# Fitting a nanobody to a peptidase M15A domain

Charged side chains want water or a polar partner, while greasy ones favor burial, and this site asks a binder to accommodate both. On our target, a peptidase M15A C-terminal domain-containing protein from a marine metagenome, lysines and acidic residues share a largely helical surface with histidine, valine and phenylalanine.

Target sequence: MGDLSKNFSRYEVQCSCGCGASWVSPKLLEKLQHVRDVVGKPMTITSGVRCEAFNSSIKGSLVSSHMPNEDGMGLAVDIACTTSKARYEMVDVAIKFFRRIGIAGEHSGNFIHLDVDPNKTQDVIWTY

Starting nanobody (VHH): EVQLVESGGGLVQAGGSLRLSCVASGITDSTWPMAWYRQPPGNERDWVATIFGGTTYYADSVKGRFTVSRDNAKNTLYLQMNSLEPEDTATYYCWDAWDVIWGQGTLVTVSS

The two are predicted to dock like this:
């Protein structure tokens, strides 16, 4: 039982640099929890909120949806996804709830990026 | 703004059936996913079923007994519950992915 939702806790979405930034959008969290319910398998968050300094240190986009918005909330998560079958299963469900999906394969980090950023192009899937 | 109103709950004996309805009011543009959740007394809210277009998903505990369906013309989500068991006793909630909103719930009580 997580402290943010049934299966997710604040420590899983906090900035990796240790600064304490840990606030994610409630809409992101509810959609993510719903995807978790339907998929029925544990999901490992590899990136949640990124403070500006941390995002810069990993050469993240200057407009990354992981960085807090004007309300102080991160709008994105990256989920570990290391096999072709796991990737298919995740996308099959997630595409119904998220309009922005990034796919990183074996040579680009093995994750699926999901975000609810309203200020970016919707209905897109991209690769890294 | 979308509002969700559930109805159809009540008291039913084990082995019985009920049909729940969830009417969505307000402007919805599409076939965004909708779902049923339930919260047994004193317990966490549990996922029951999801529908998106013609695709449906069910929690293992209700497969074969519950059927989710949707009437887009009436903006209404249904849950047909058959072969009810006392463990199905819960407040049932409708959830809409478009605005990420919940209904107020309808209580289902299954007596043995």
């Amino acid at each position: 039982m997580g402290d943010l939702s049934k299966n997710f806790s604040r420590y899983e979405v906090q900035c990796s640099c240790g600064c304490g930034a840990s606030w994610v959008s409630p809409k992101l969290l509810e959609k993510l929890q719903h995807v978790r319910d339907v998929v029925g398998k544990p999901m490992t968050i590899t990136s949640g909120v990124r403070c500006e300094a941390f995002n810069s240190s990993i050469k993240g986009s200057l407009v990354s949806s992981h960085m807090p918005n004007e309300d102080g909330m991160g709008l994105a998560v990256d989920i570990a996804c290391t096999t072709s079958k796991a990737r298919y299963e995740m996308v099959d469900v997630a595409i119904k709830f998220f309009r922005r999906i990034g796919i990183a394969g074996e040579h680009s980090g093995n994750f699926i990026h999901l975000d609810v950023d309203p200020n970016k192009t919707q209905d897109v899937i991209w690769t890294y | 703004e979308v509002q969700l109103v559930e109805s159809g709950g009540g008291l039913v004996q084990a082995g019985g059936s009920l049909r729940l309805s969830c009417v969505a009011s307000g402007i919805t543009d599409s076939t965004w996913p909708m779902a049923w959740y339930r919260q047994p007394p004193g317990n966490e809210r549990d996922w029951v079923a999801t529908i998106f277009g013609g695709t449906t998903y069910y929690a293992d505990s209700v497969k074969g007994r519950f059927t989710v369906s949707r009437d887009n013309a009436k903006n209404t989500l249904y849950l047909q519950m058959n072969s009810l068991e006392p463990e199905d006793t819960a407040t049932y909630y409708c959830w809409d992915a478009w605005d990420v909103i919940w209904g107020q719930g309808t209580l289902v009580t299954v007596s043995s």

All structures and outcomes here are computed, with nothing measured in the lab. Numbering runs sequentially along each chain, without an antibody scheme. Every mutation is in the nanobody, and each trial is compared with the parent sequence, the best design so far.

## 1. Positions 32, 57 and 99

Problem: Trp32 rests on target Arg99, Tyr57 contacts target Val38 and hydrogen-bonds to Lys96, and Asp99 grazes target Lys27. Is the p.Trp32Met, p.Tyr57Ile, p.Asp99Trp variant expected to keep, gain or lose binding?

Solution: It is likely to lose binding. Met32 finds no steady partner, Ile57 keeps only target Val38, and Trp99 still just grazes Lys27. Although binder Thr50 picks up target Phe97, the lost aromatic contacts may matter more.

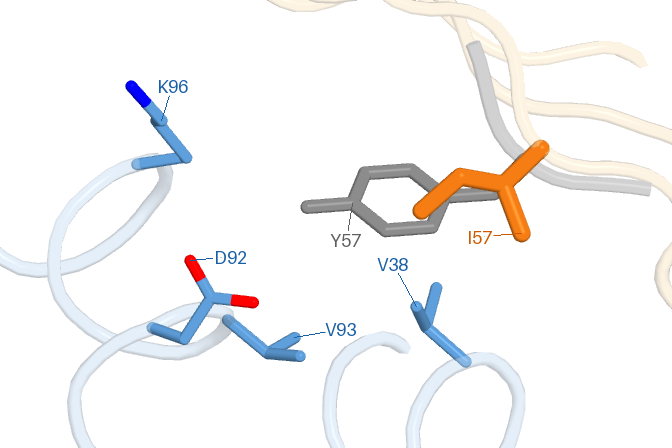
The p.Tyr57Ile site with target Val38, Asp92, Val93 and Lys96; close-ups show old side chains in gray, new ones in orange and target residues in blue. Throughout, dashed lines are the polar contacts of just the one model drawn; only those that persist from model to model count as bonds in the text.

## 2. Positions 33 and 52

Problem: Pro33 in CDR1 lies against target Lys96 and Phe97, and Phe52 in CDR2 against the same lysine. Does p.Pro33Thr with p.Phe52Val bring stronger predicted binding?

Solution: No, predicted binding weakens. Thr33 keeps target Phe97 and hydrogen-bonds to the Lys96 backbone, while Val52 still touches Lys96. Losing proline's rigidity or phenylalanine's broad face might outweigh the new bond.

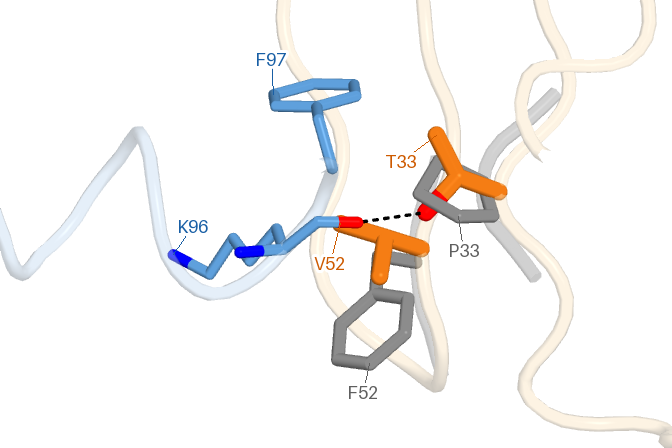
Mutations p.Pro33Thr and p.Phe52Val beside target Lys96 and Phe97.

## 3. Positions 31, 53 and 99

Problem: Thr31 and Gly53 have no steady partners, and Asp99 only brushes target Lys27. Do p.Thr31Ser, p.Gly53Glu and p.Asp99Thr damage the modelled interface?

Solution: No, they likely benefit binding, and this becomes the parent sequence. Ser31 makes a backbone hydrogen bond to target Arg99, while Glu53 has no steady contact and Thr99 barely reaches Lys27. The new bond may help, but no single mutation can be credited.

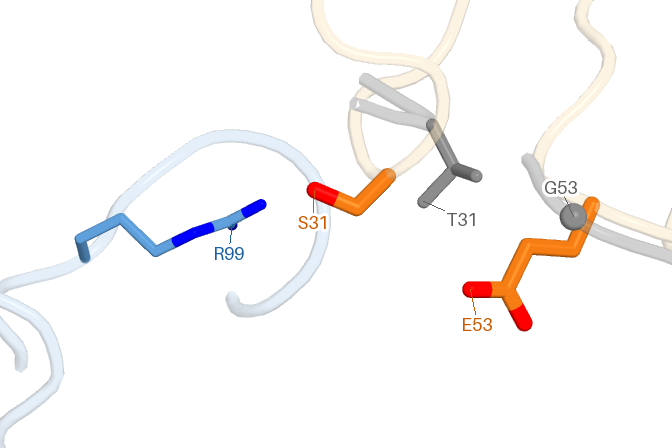
Mutations p.Thr31Ser and p.Gly53Glu with target Arg99.

## 4. Position 35

Problem: Ala35 in CDR1 just reaches target His34. Estimate whether p.Ala35Leu improves, impairs or maintains binding.

Solution: It likely impairs binding severely. Leu35 presses against target His34 and Phe97, but binder Ala97 loses its own contact with Phe97. The larger side chain probably crowds surfaces that already fit, so added contact need not mean a better interface.

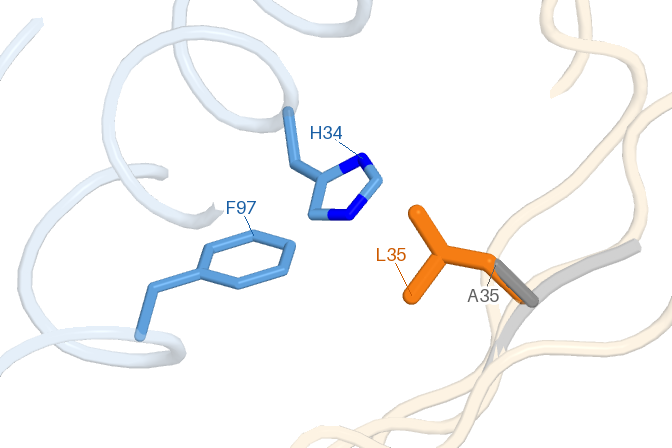
The p.Ala35Leu site with target His34 and Phe97.

## 5. Positions 52 and 100

Problem: Phe52 leans on target Lys96, and Val100 in CDR3 nestles among target Lys27, Glu30 and Lys31. Should we expect p.Phe52Trp with p.Val100Ala to keep, gain or lose binding?

Solution: Expect a large loss, with no reliable placement of the nanobody. Alanine may cover too little of those charged residues' carbon chains, or tryptophan may be too bulky.

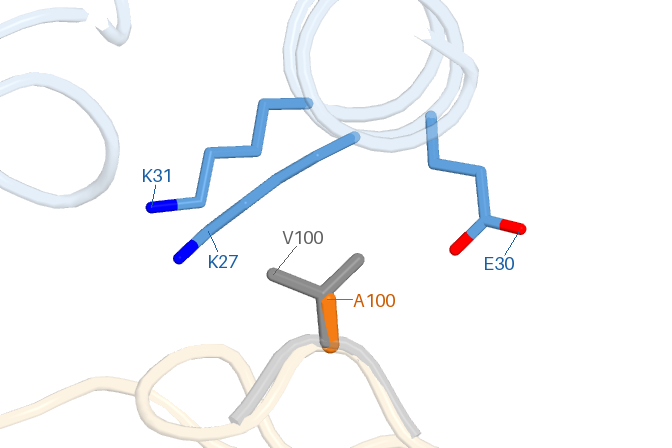
The p.Val100Ala site with target Lys27, Glu30 and Lys31.

## 6. Positions 32, 33 and 57

Problem: In this parent, Trp32 touches target Phe97 and Arg99, Pro33 touches target Lys96 and Phe97, and Tyr57 meets target Val38. Do p.Trp32Tyr, p.Pro33Ala and p.Tyr57Phe strengthen predicted binding?

Solution: No, predicted binding weakens sharply, and the binding mode becomes uncertain. Each mutation trims a contacting side chain, and any of them could be responsible.

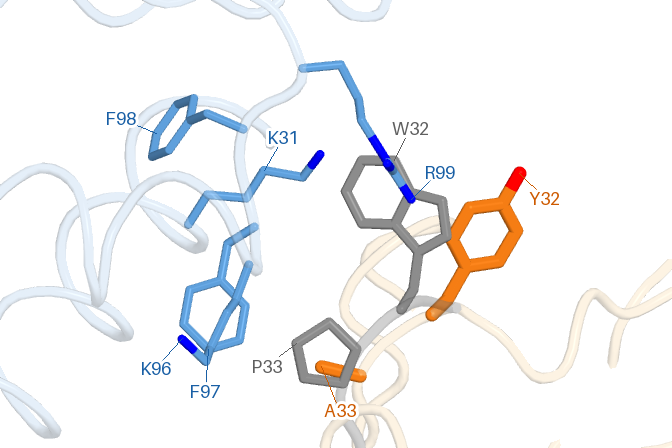
Mutations p.Trp32Tyr and p.Pro33Ala with target Lys31, Lys96, Phe97, Phe98 and Arg99.

## 7. Positions 52 and 100

Problem: Phe52 covers target Lys96, while Val100 sits against target Lys27, Glu30 and Lys31. Does p.Phe52Tyr with p.Val100Asn harm the modelled interface?

Solution: Yes, binding likely suffers badly, and no convincing complex emerges. Both mutations add polarity, which may be unwelcome where the parent touches the nonpolar stems of charged side chains.

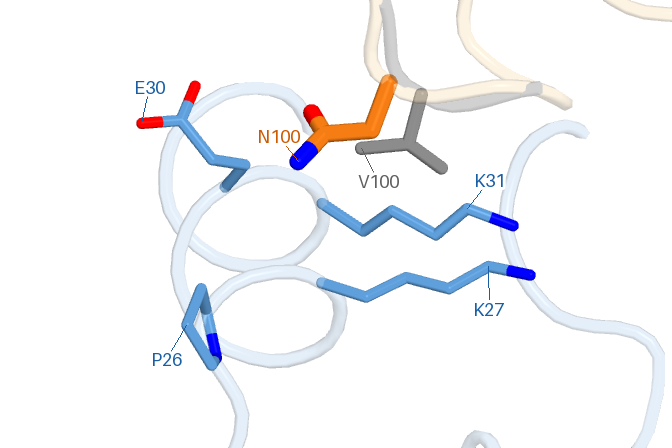
The p.Val100Asn site with target Pro26, Lys27, Glu30 and Lys31.

## 8. Positions 57, 99 and 100

Problem: Tyr57 touches target Val38, Thr99 skims target Lys27, and Val100 meets target Lys27, Glu30 and Lys31. Estimate the combined effect of p.Tyr57Phe, p.Thr99Pro and p.Val100Phe.

Solution: They likely impair binding greatly, leaving the nanobody's position unresolved. Proline could distort CDR3, Phe100 could crowd the target helix, or the missing tyrosine hydroxyl could matter.

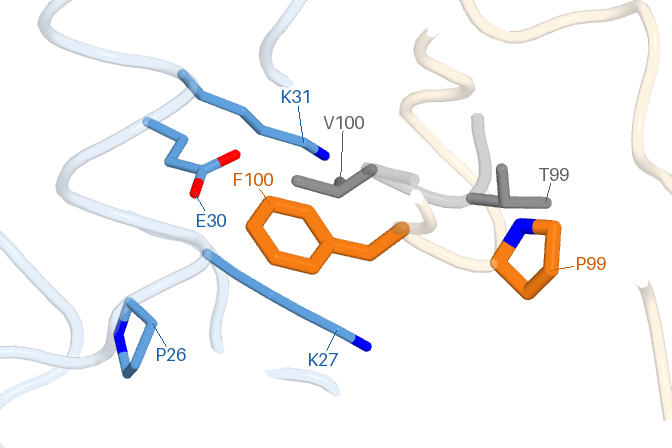
Mutations p.Val100Phe and p.Thr99Pro with target Pro26, Lys27, Glu30 and Lys31.

## 9. Position 98

Problem: Trp98 in CDR3 has no lasting contact with the target. Is p.Trp98Phe expected to keep, gain or lose binding?

Solution: It is likely to gain binding, and the variant becomes the parent sequence. Binder Phe98 has no steady partner either, so contacts do not explain the gain. A smaller ring might let the loop settle more easily.

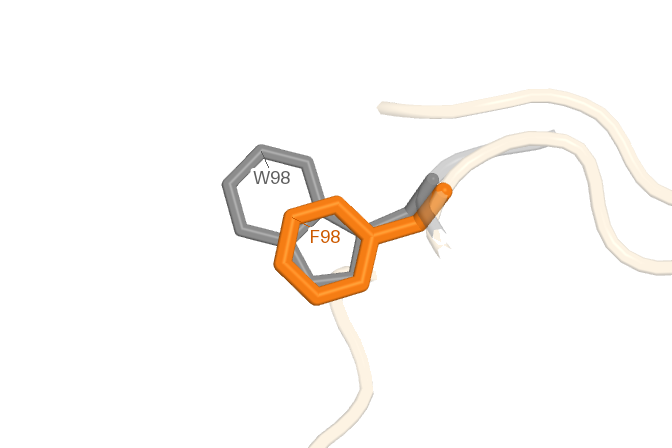
The p.Trp98Phe site, with no target residue close enough to draw.

## 10. Position 33

Problem: Pro33 sits against target Lys96 and Phe97. Does p.Pro33Tyr give stronger predicted binding than the parent sequence?

Solution: No, predicted binding falls steeply, with no dependable arrangement of the two proteins. In this sequence context, the interface may be unable to adjust to a large ring replacing compact proline.

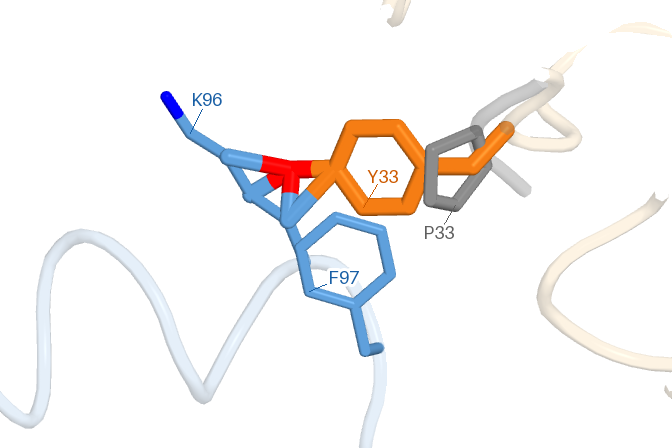
The p.Pro33Tyr site with target Lys96 and Phe97.

## 11. Positions 50 and 52

Problem: In CDR2, Thr50 now lightly touches target Val38 and Phe97, and Phe52 rests on target Lys96. Would p.Thr50Tyr with p.Phe52Asp damage the modelled interface?

Solution: Yes, binding likely suffers heavily, and the complex cannot be modelled with confidence. Aspartate could in principle pair with lysine, but it gives up the ring's nonpolar surface, and Tyr50 may not fit.

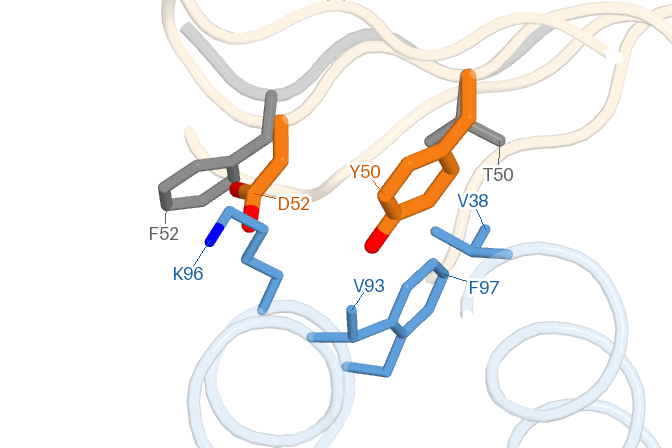
Mutations p.Thr50Tyr and p.Phe52Asp, laid onto the earlier design's pose, with target Val38, Val93, Lys96 and Phe97.

## 12. Positions 32 and 57

Problem: Trp32 lies on target Phe97 and Arg99. Tyr57 touches target Val38 and Lys96, hydrogen-bonding to the latter. Estimate whether p.Trp32Tyr with p.Tyr57Phe improves, impairs or maintains binding.

Solution: The pair likely impairs it severely, and no trustworthy pose remains. Both positions stay aromatic, which suggests that ring size at 32, the hydroxyl at 57, or both matter here.

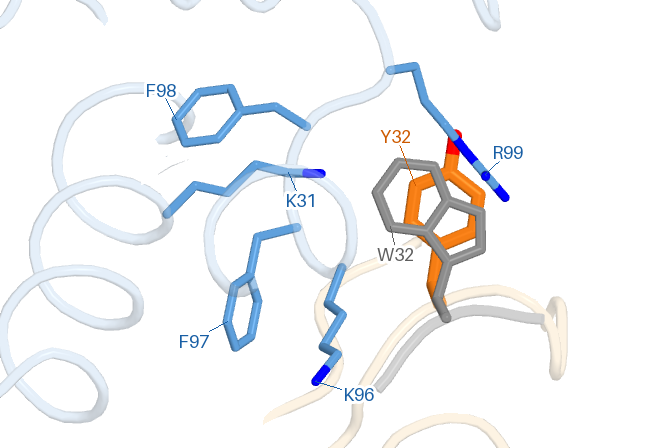
The p.Trp32Tyr site with target Lys31, Lys96, Phe97, Phe98 and Arg99.

## 13. Position 50

Problem: Thr50 sits just within reach of target Val38 and Phe97. Is p.Thr50Glu expected to keep, gain or lose binding?

Solution: A large loss is likely, and the nanobody finds no clear placement. Burying a charge beside greasy residues is costly. Since the Tyr50 variant also fares poorly, limited space may be a shared cause.

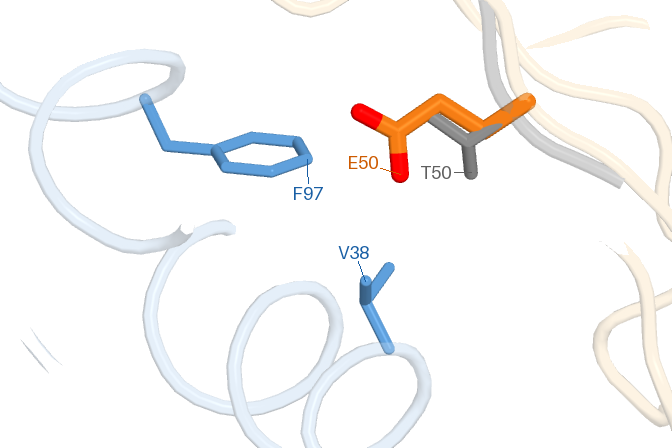
The p.Thr50Glu variant, laid onto the earlier design's pose, with target Val38 and Phe97.

## 14. Position 57

Problem: The Tyr57 ring lies against target Val38 and Lys96, and the residue hydrogen-bonds to Lys96. Does p.Tyr57Phe alone strengthen predicted binding?

Solution: No, predicted binding weakens greatly. Phe57 still touches both residues, but the hydrogen bond is gone. Only the hydroxyl has been removed, so it appears important, and its loss may have contributed in trials 6, 8 and 12.

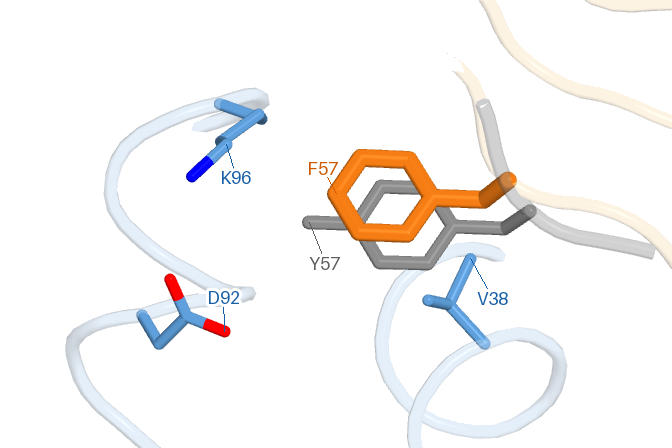
The p.Tyr57Phe site with target Val38, Asp92 and Lys96.

## 15. Position 57

Problem: Tyr57 provides both contact with target Val38 and Lys96 and a hydrogen bond to that lysine. Does p.Tyr57Val hurt the modelled interface?

Solution: Yes, binding likely suffers greatly, with no credible docking. Valine lacks both tyrosine's reach and its hydroxyl. Along with the isoleucine and phenylalanine variants, this suggests that hydrophobicity alone is insufficient here.

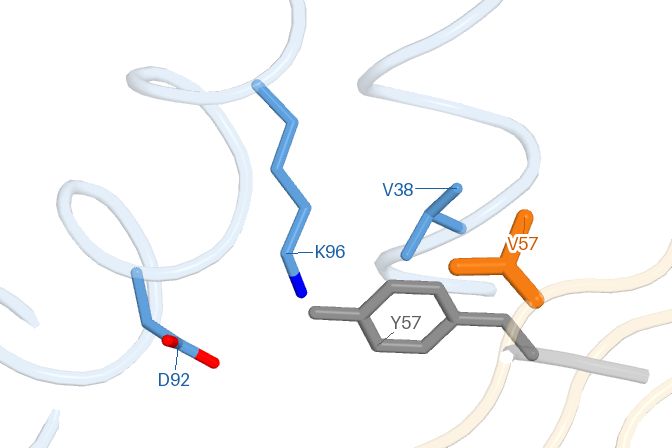
The p.Tyr57Val site with target Val38, Asp92 and Lys96.

## 16. Positions 33 and 99

Problem: Pro33 contacts target Lys96 and Phe97, while Thr99 now has no steady partner. Estimate whether p.Pro33Tyr with p.Thr99Asp improves, impairs or maintains binding.

Solution: The pair likely improves binding and is carried forward. Tyr33 keeps target Lys96 and Phe97 and also reaches His34, hydrogen-bonding to it. The restored Asp99 only grazes target Lys27.

Elsewhere, binder Thr55 gains contact with target Lys96, Tyr57 bonds to target Asp92, and binder Phe98 meets target Phe97. Ser31 loses its bond to target Arg99, and Trp32 leaves target Phe97 and Arg99. Tyr33 alone fares badly on the same parent in trial 10, so its benefit appears to depend on position 99. The slight contact of Asp99 does not explain why, though it may influence the shape of CDR3.

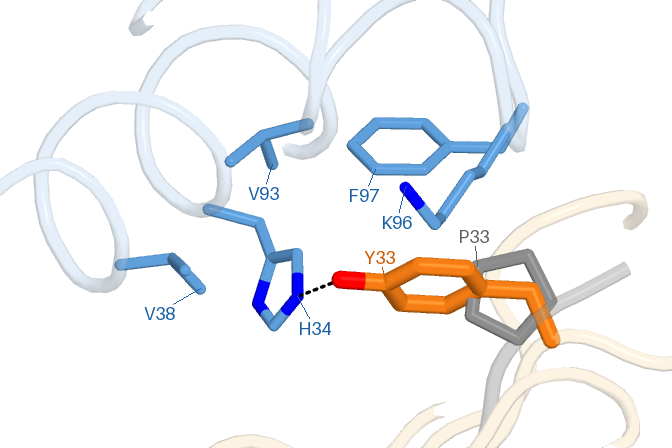
The p.Pro33Tyr site with target His34, Val38, Val93, Lys96 and Phe97.

## The best design and what the target wants

The trial 16 variant is the best overall, with a confidently modelled interface and far better predicted binding than the start. It carries p.Thr31Ser, p.Pro33Tyr, p.Gly53Glu and p.Trp98Phe, with position 99 back to aspartate.

Final nanobody: EVQLVESGGGLVQAGGSLRLSCVASGITDSSWYMAWYRQPPGNERDWVATIFEGTTYYADSVKGRFTVSRDNAKNTLYLQMNSLEPEDTATYYCWDAFDVIWGQGTLVTVSS

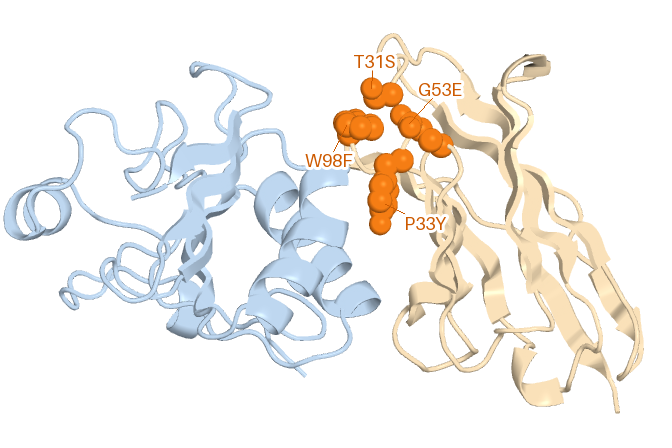
The final complex, with the target in pale blue, the binder in pale orange and side chains that differ from the start as orange spheres.

The predictions favor aromatic rings that also make hydrogen bonds. Binder Tyr57 covers target Val38 and Lys96 while bonding to Asp92 and Lys96. Binder Tyr33, when accompanied by Asp99, spans target His34, Lys96 and Phe97.

Other anchors go unmutated, so their support is structural only. Binder Tyr37 bonds to target His34 and Asp37, binder Trp95 and Trp102 bond to target Glu30, binder Trp47 covers target Asp37 and Val38, and binder Asp46 forms a salt bridge with target Lys6.

Nonpolar side chains seem to suit the remaining patches: Phe98 against target Phe97 and Arg99, Phe52 against target Lys96, and Val100 against target Lys27, Glu30 and Lys31. The last two are only ever changed alongside other mutations, so those preferences are tentative.

Finally, the predictions favor keeping Ala35 small and Thr50 compact and uncharged, where it can bond to target His34. They argue against adding bulk at either position, removing the Tyr57 hydroxyl, or introducing Tyr33 without its Asp99 partner.